Q: The target is an RNA polymerase sigma-70 region 2 domain-containing protein from Planococcaceae.

Target sequence: MTIDEKLMTGILNREEQALSELYDRYHRILWNIARQNNPDQSVCEQLVTHVFRTVWTKPQDFMQNRKLLAMLIECCQSQNMISTNKI

Starting nanobody, numbered sequentially along the chain: DVQLVESGGGLVQAGGSLRLSCAASGFTFRLSDSYWGRQAPGKGREWVSGLSWLGGITAYAKSVKGRFTISRDNAKNTLYLQMNNLKPEDTALYYCARESILEEGVLYWGQGTQVTVSS

Modelled complex:
């Protein structure tokens, strides 16, 4: 069982630490992808936050017979985000 | 159990400084947006400062901007508020709050720590 498979199993079982560990593995790559076309830091935070919320709410969509990182990147790139100035 | 416990309040002269701490337990602290609020006697609650879970966005109420600094230490599960150049109008019960990115719209609050600024 790969590390990614172990983390996704933990997320399926509602283990928040598995999501935190997934963030640790992939946040820099996802942030860099978000920053490439988005100079607004608030938009980039929304995009990365959306990825991890989606993994939490729909974990089975990320347990396909494909590389997890590819699906995370697709999730990040598929969204049109407008800055909310939530903070 | 979700717990937020504030400390570091007290009595201080105008122009002085205090550092508040908020110890967090019972949840994954790093997956939360964090806030400080305050309530003066006989007044409604006032938002003071916020810090996004990714740490890149900080925000302050106009009344405290330039004087207060929010920060956190994820390794210690602790949120901080550095309060400088304190004024009598800063007298209030200060409380921290968190909102998990996993439960949008659900806030948890601490019981608060009293800050009293004398003239």
């Amino acid at each position: 069982m790969t590390i990614d498979e172990k983390l996704m199993t933990g997320i399926l079982n509602r283990e928040e630490q598995a999501l935190s560990e997934l963030y640790d593995r992939y946040h820099r790559i996802l942030w860099n992808i978000a920053r490439q076309n988005n100079p607004d830091q608030s938009v980039c935070e929304q995009l990365v936050t959306h990825v991890f919320r989606t993994v939490w709410t729909k974990p089975q969509d990320f347990m396909q017979n494909r590389k997890l990182l590819a699906m995370l990147i697709e999730c990040c790139q598929s969204q049109n985000m407008i800055s909310t100035n939530k903070i | 159990d979700v717990q937020l416990v504030e400390s570091g309040g007290g009595l201080v002269q105008a122009g002085g400084s205090l550092r508040l701490s908020c110890a967090a337990s019972g949840f994954t602290f790093r997956l939360s947006d964090s806030y400080w609020g305050r309530q003066a006697p006989g007044k409604g609650r006032e938002w003071v400062s916020g810090l996004s879970w990714l740490g890149g966005i900080t925000a302050y109420a106009k009344s405290v901007k330039g004087r207060f600094t929010i920060s956190r230490d994820n390794a210690k599960n602790t949120l901080y508020l550095q309060m400088n150049n304190l004024k009598p109008e800063d007298t209030a019960l200060y409380y921290c709050a968190r909102e998990s990115i996993l439960e949008e719209g659900v806030l948890y609050w601490g019981q608060g720590t009293q800050v009293t600024v004398s003239s």

All structures and binding outcomes here are computed by a model rather than measured. What does L102F+E104P do in the binder's CDR3?

A: It leaves predicted binding about the same, so the starting design remains the incumbent. Phenylalanine at 102 meets target E16, L19 and W56, just as leucine does. Proline at 104 gives up the glutamate's salt bridge to target R53 and only grazes that residue.

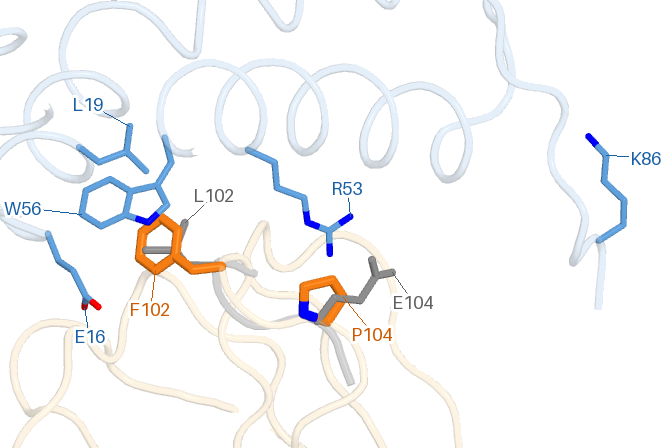
L102F+E104P beside target E16, L19, R53 and W56, with old side chains gray, new ones orange and target residues blue. Dashes in these pictures mark polar contacts in a single prediction; the description keeps to bonds found in a majority of the models.

Q: What about L54H+L102Y, in CDR2 and CDR3?

A: This design is far less likely to bind, by the model. The incumbent's L54 rests against target Y23, E45 and V48, and its L102 against target E16, L19 and W56. Larger, more polar rings may suit these partly greasy surfaces poorly, but the model cannot place the variant reliably, so its contacts are unknown.

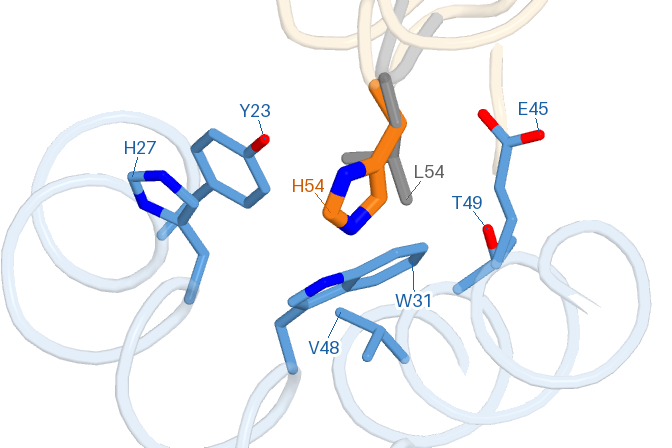
L54H with target Y23, W31, E45 and V48.

Q: How does T28N+L54P fare?

A: It is predicted to weaken binding sharply. T28 in the binder's CDR1 touches and hydrogen-bonds to target E16, while L54 supplies nonpolar contact from CDR2. Proline offers less reach and restricts the backbone, which could distort that loop. No dependable complex emerges to show this, and the two substitutions cannot be separated.

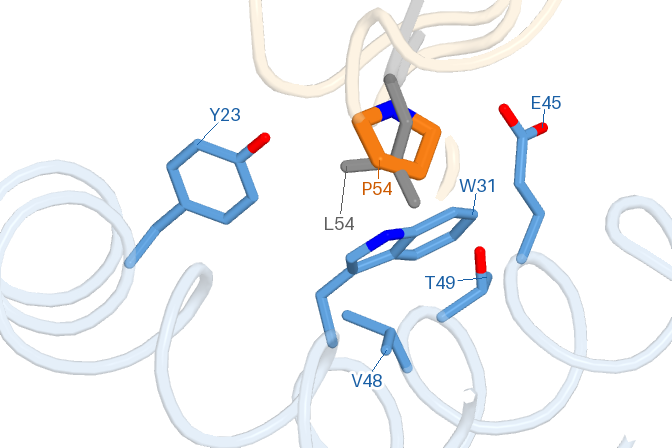
L54P among target Y23, W31, E45 and V48.

Q: And W53L+I57F, both in CDR2?

A: The pair is predicted to diminish binding greatly. Binder W53 lies against target Y23, T49 and F52 and hydrogen-bonds to T49, while binder I57 meets target S42, E45 and I87. The new arrangement is uncertain, but leucine lacks tryptophan's broad ring and side-chain donor, and phenylalanine may fit awkwardly at 57.

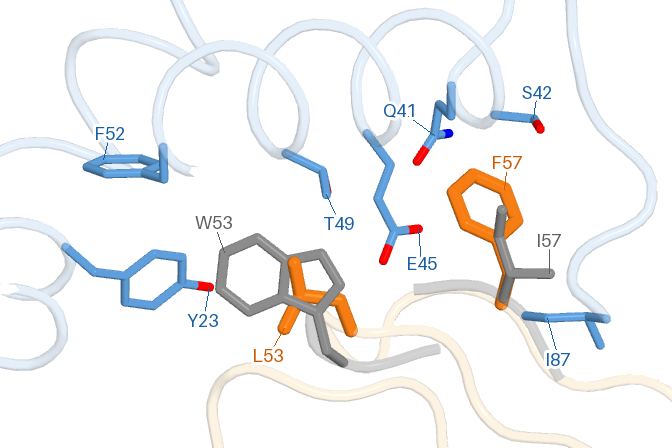
W53L+I57F near target Y23, S42, E45, T49, F52 and I87.

Q: What comes of L31F+G56S, in CDR1 and CDR2?

A: It is predicted to strengthen binding and becomes the incumbent. Leucine at 31 only brushes the target, whereas phenylalanine settles against target L19, S20 and Y23. Glycine at 56 makes backbone hydrogen bonds to target Q41 and E45; serine keeps the latter, adds a side-chain bond to E45 and reaches target W31.

Nearby, binder W53 gains target V48 and binder L54 gains target W31, although binder A59 and L102 lose target I87 and E16, respectively. Fuller coverage of the helices and the added hydrogen bond could both contribute.

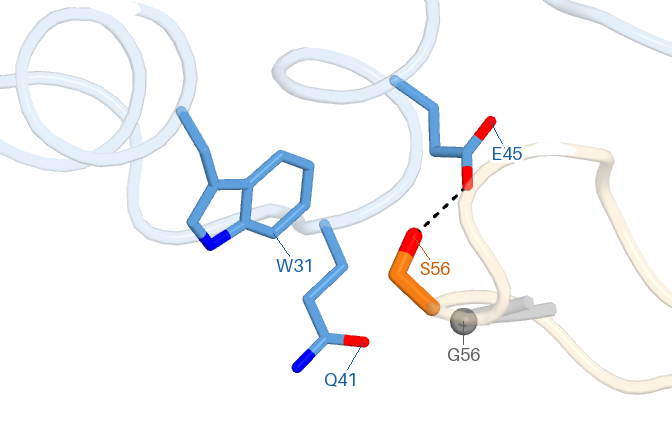
G56S with target W31, Q41 and E45.

Q: On that background, what does L51I+S52H do in CDR2?

A: The model makes it less likely to bind. Position 51 loses its faint touch on target I87. Histidine at 52 leans on target E45 without the hydrogen bond that serine makes, and binder W53 and S56 lose target V48 and W31, respectively. New backbone bonds from binder S56 and I57 apparently do not compensate.

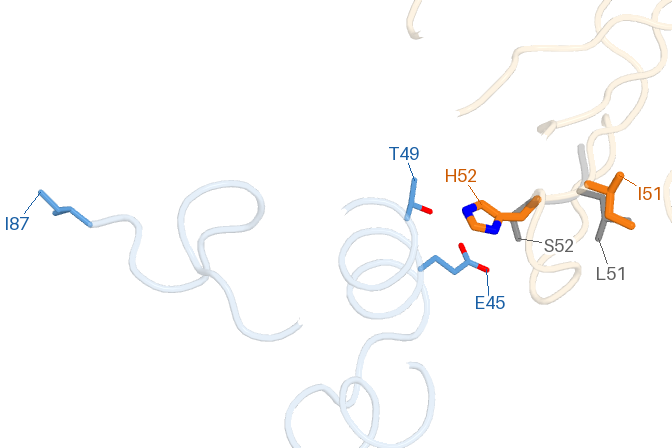
L51I+S52H beside target E45, T49 and I87.

Q: What about L51F+L54V in the same loop?

A: This is predicted to weaken binding. Phenylalanine at 51 stays as marginal to target I87 as leucine is. Valine at 54 retains target W31 and E45 but loses target Y23 and V48, suggesting that the shorter side chain cannot span this patch.

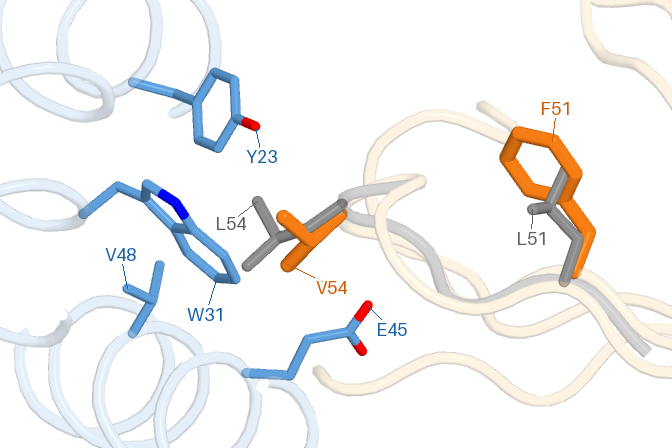
L51F+L54V with target Y23, W31, E45 and V48.

Q: How does S52H+W53N compare with the incumbent?

A: It is much less likely to bind, by the model. Histidine at 52 makes no lasting contact, so serine's bond to target E45 is gone. Asparagine at 53 merely skims that glutamate, where tryptophan covers target Y23, V48, T49 and F52. Binder L54 also loses target W31 and E45, as though the loop loosens more widely.

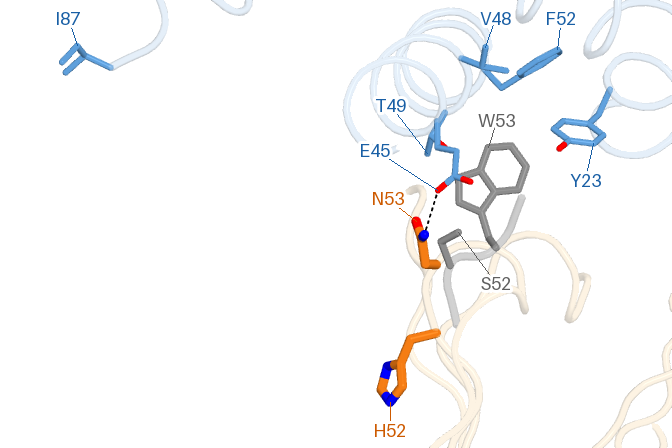
S52H+W53N near target Y23, E45, V48, T49 and F52.

Q: What does L102F+E104P do now that the binder carries F31 and S56?

A: Here it is predicted to boost binding, and both substitutions are carried forward. Phenylalanine keeps leucine's contacts with target L19 and W56 and adds target R53, which proline lightly touches. Elsewhere, binder D33 gains a salt bridge to target K86 but nears the like-charged target E45, and binder T28 lets go of target E16.

In this background E104 already lacks a steady contact, so replacing it sacrifices no salt bridge. That may be why a pair that is neutral in the starting design helps here.

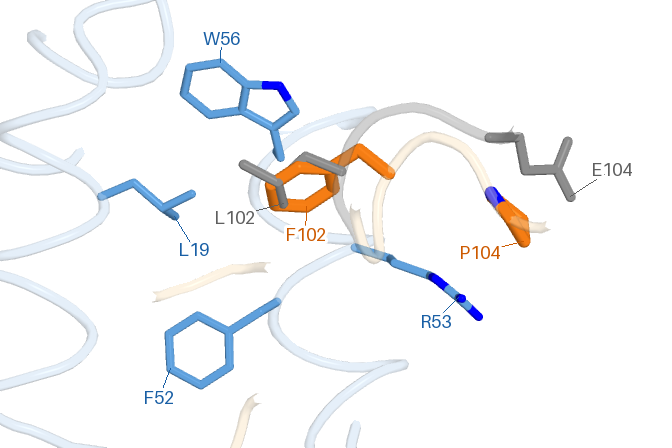
L102F+E104P with target L19, F52, R53 and W56.

Q: What happens with R30E+S52G, in CDR1 and CDR2?

A: Predicted binding weakens greatly. Arginine at 30 forms a salt bridge with target D24. Glutamate still meets target S20 and Y23, but puts a negative charge beside that aspartate. Glycine at 52 meanwhile removes the hydroxyl that bonds to target E45. Repulsion and the missing bond are both plausible costs.

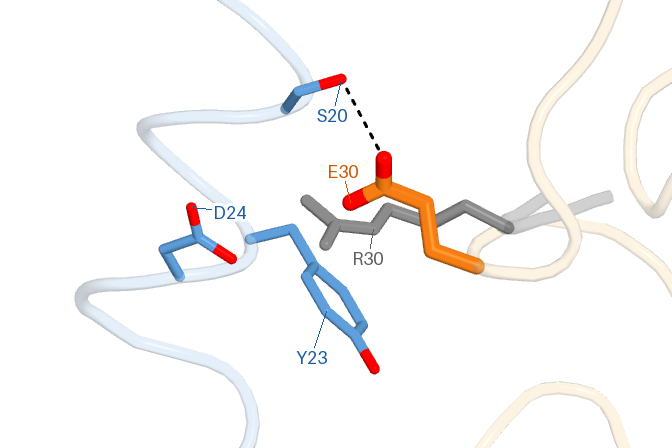
R30E beside target S20, Y23 and D24.

Q: And W53F+I101L, in CDR2 and CDR3?

A: By the model, this design is far less likely to bind, and its position on the target is unresolved. Phenylalanine is aromatic but smaller than tryptophan, and its ring cannot donate a hydrogen bond to target T49. The incumbent's I101 also touches T49 and makes a backbone bond to target R53, an arrangement that leucine's different branching might disturb.

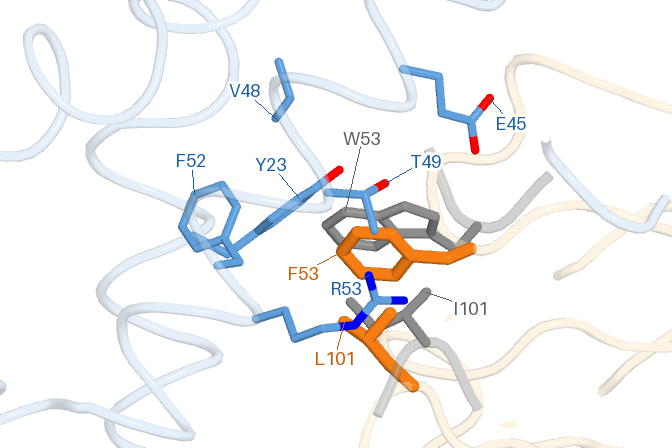
W53F+I101L among target Y23, V48, T49, F52 and R53.

Q: Where does F31G+W53I land?

A: It is predicted to diminish binding severely. The binder's F31 and W53 both touch target Y23, and between them cover target L19, S20, V48, T49 and F52. Glycine and isoleucine remove much of that aromatic surface, a likely explanation, though there is no trustworthy structure to confirm it.

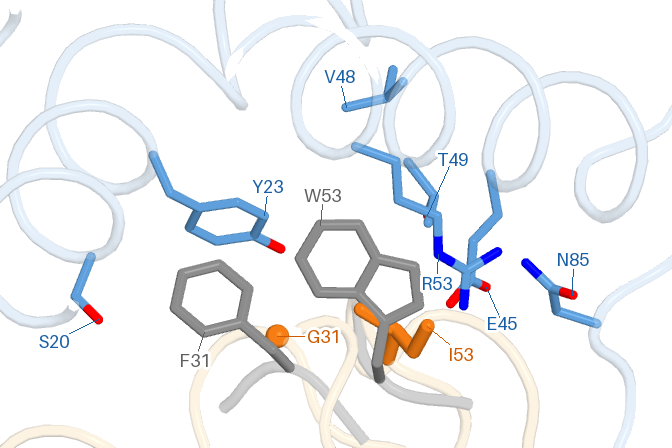
F31G+W53I with target S20, Y23, V48 and T49.

Q: What is the effect of R30I+S34M in CDR1?

A: The design is more likely to bind, by the model, and takes over as the incumbent. Isoleucine lies against target S20 and Y23, giving up arginine's salt bridge to target D24 and its bond to the S20 backbone. Position 34 has no steady target contact with either side chain.

Binder T28 regains its bond to target E16 and framework W47 reaches target I87, while binder L54 loses target Y23. A snug nonpolar fit at 30 or an internal effect of methionine could be responsible; the contacts do not settle it.

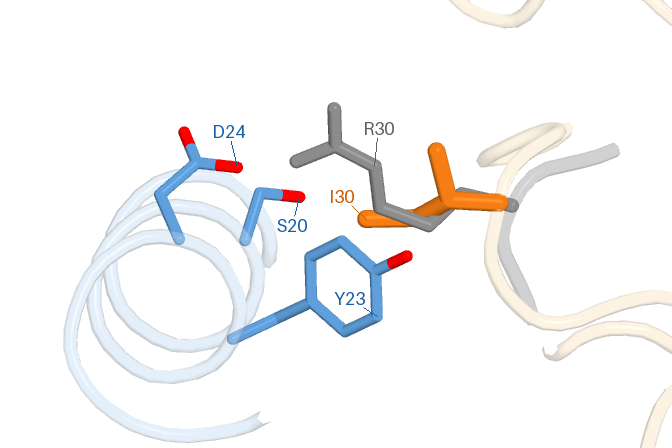
R30I near target S20, Y23 and D24.

Q: From there, how does L54I+F102L do?

A: It is predicted to diminish binding. Isoleucine at 54 keeps target E45 and V48 but loses target W31. Leucine at 102 keeps target L19 and W56 while trading target R53 for E16, and binder F31 slips off target Y23. Both replacements are hydrophobic, so shape probably matters as well as greasiness.

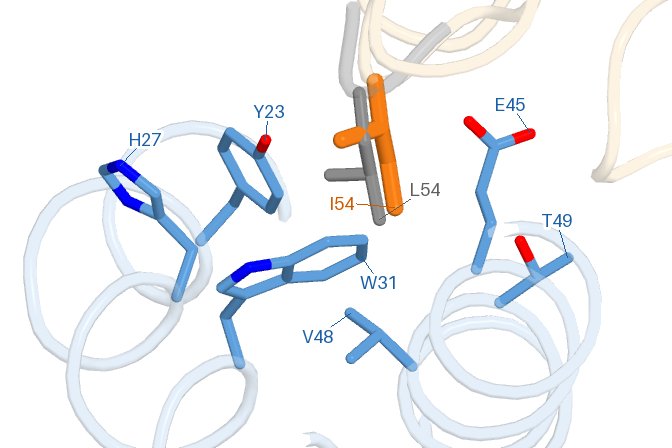
L54I beside target Y23, W31, E45 and V48.

Q: What about F31T+W53H?

A: Binding is predicted to weaken by a wide margin. Threonine at 31 holds target Y23 but loses target L19 and S20. Histidine at 53 hydrogen-bonds to target Y23 and E45, leaving tryptophan's site on target V48, T49 and F52. New polar bonds seem a poor exchange for that nonpolar coverage.

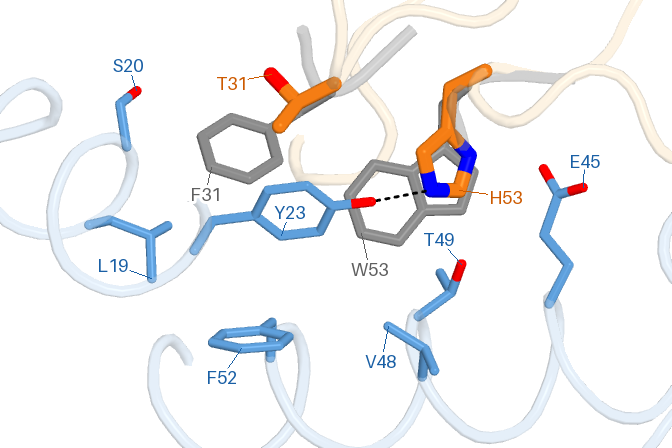
F31T+W53H with target L19, S20, Y23, E45, T49 and F52.

Q: How does L54K+I101W turn out?

A: The model finds it far less likely to bind and gives no reliable bound geometry. Lysine puts a charge where leucine sits against target W31 and V48, and having target E45 nearby does not rescue the design. Tryptophan may also be too bulky for isoleucine's place beside target T49.

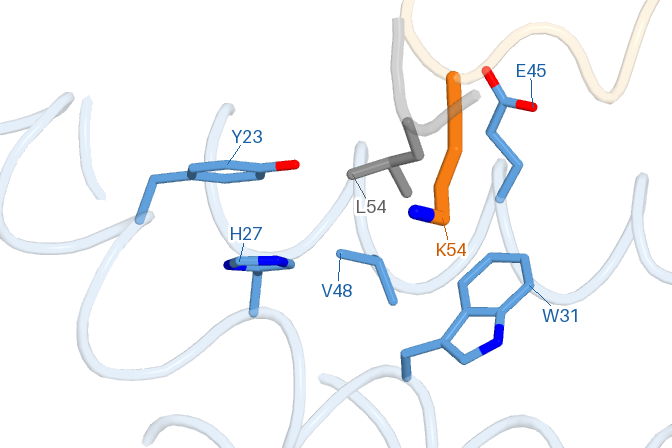
L54K among target Y23, W31, E45 and V48.

Q: And Y35G+S52Y, in CDR1 and CDR2?

A: This pair is predicted to weaken binding substantially. Glycine at 35 loses tyrosine's contact with I87, in a target loop. Tyrosine at 52 touches target E45 but lacks serine's hydrogen bond to it and contact with target I87. Binder W53, S56 and A59 also shed contacts, perhaps because the large ring displaces CDR2.

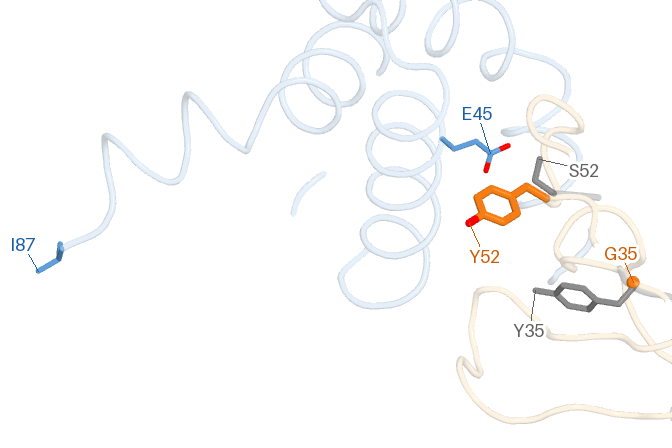
Y35G+S52Y beside target E45 and I87.

Q: What does D33E+G50M do in those same loops?

A: It is less likely to bind, by the model, so the incumbent stands. Glutamate at 33 remains near the like-charged target E45 and loses aspartate's contact with target I87. Methionine at 50 finds no stable partner where glycine grazes I87. Binder W47 and A59 lose that isoleucine too, suggesting that added bulk disrupts its seat.

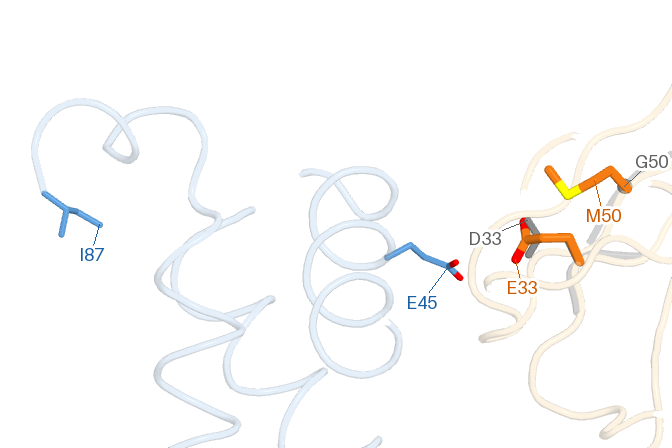
D33E+G50M with target E45 and I87.

Q: Which design is best overall?

A: The one carrying R30I+L31F+S34M+G56S+L102F+E104P. By the model, it is far more likely to bind than the starting design, and its interface is predicted with confidence.

Its sequence: DVQLVESGGGLVQAGGSLRLSCAASGFTFIFSDMYWGRQAPGKGREWVSGLSWLGSITAYAKSVKGRFTISRDNAKNTLYLQMNNLKPEDTALYYCARESIFEPGVLYWGQGTQVTVSS

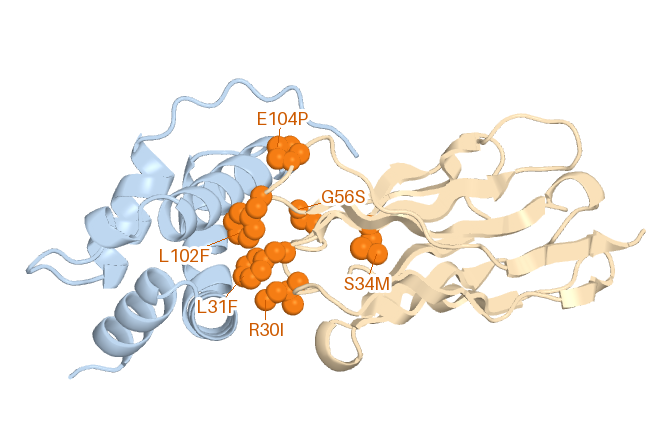
The whole final complex, with the target pale blue, the binder pale orange and side chains that differ from the start as orange spheres.

Q: What does this target want from a binder?

A: The predictions favor broad aromatic and nonpolar coverage of its helices. At the center, binder W53 covers target Y23, V48, T49 and F52, and binder L54 meets target W31 and V48. Binder I30 and F31 cover the patch around target S20 and Y23, while binder I101 and F102 extend across target T49, R53 and W56. F102 with P104 helps only once F31 and S56 are present.

They also favor small hydrogen-bonding serines at binder positions 52 and 56, facing target E45, and an undisturbed seat for target I87 among binder D33, Y35, W47, I57 and A59.

The predictions argue against replacing the binder's W53, L54 or S52, even with similar residues, as well as shrinking 31 or 35, placing an acid at 30 beside target D24, or enlarging 33 and 50 together. Because the substitutions all come in pairs, each single-position preference remains an inference.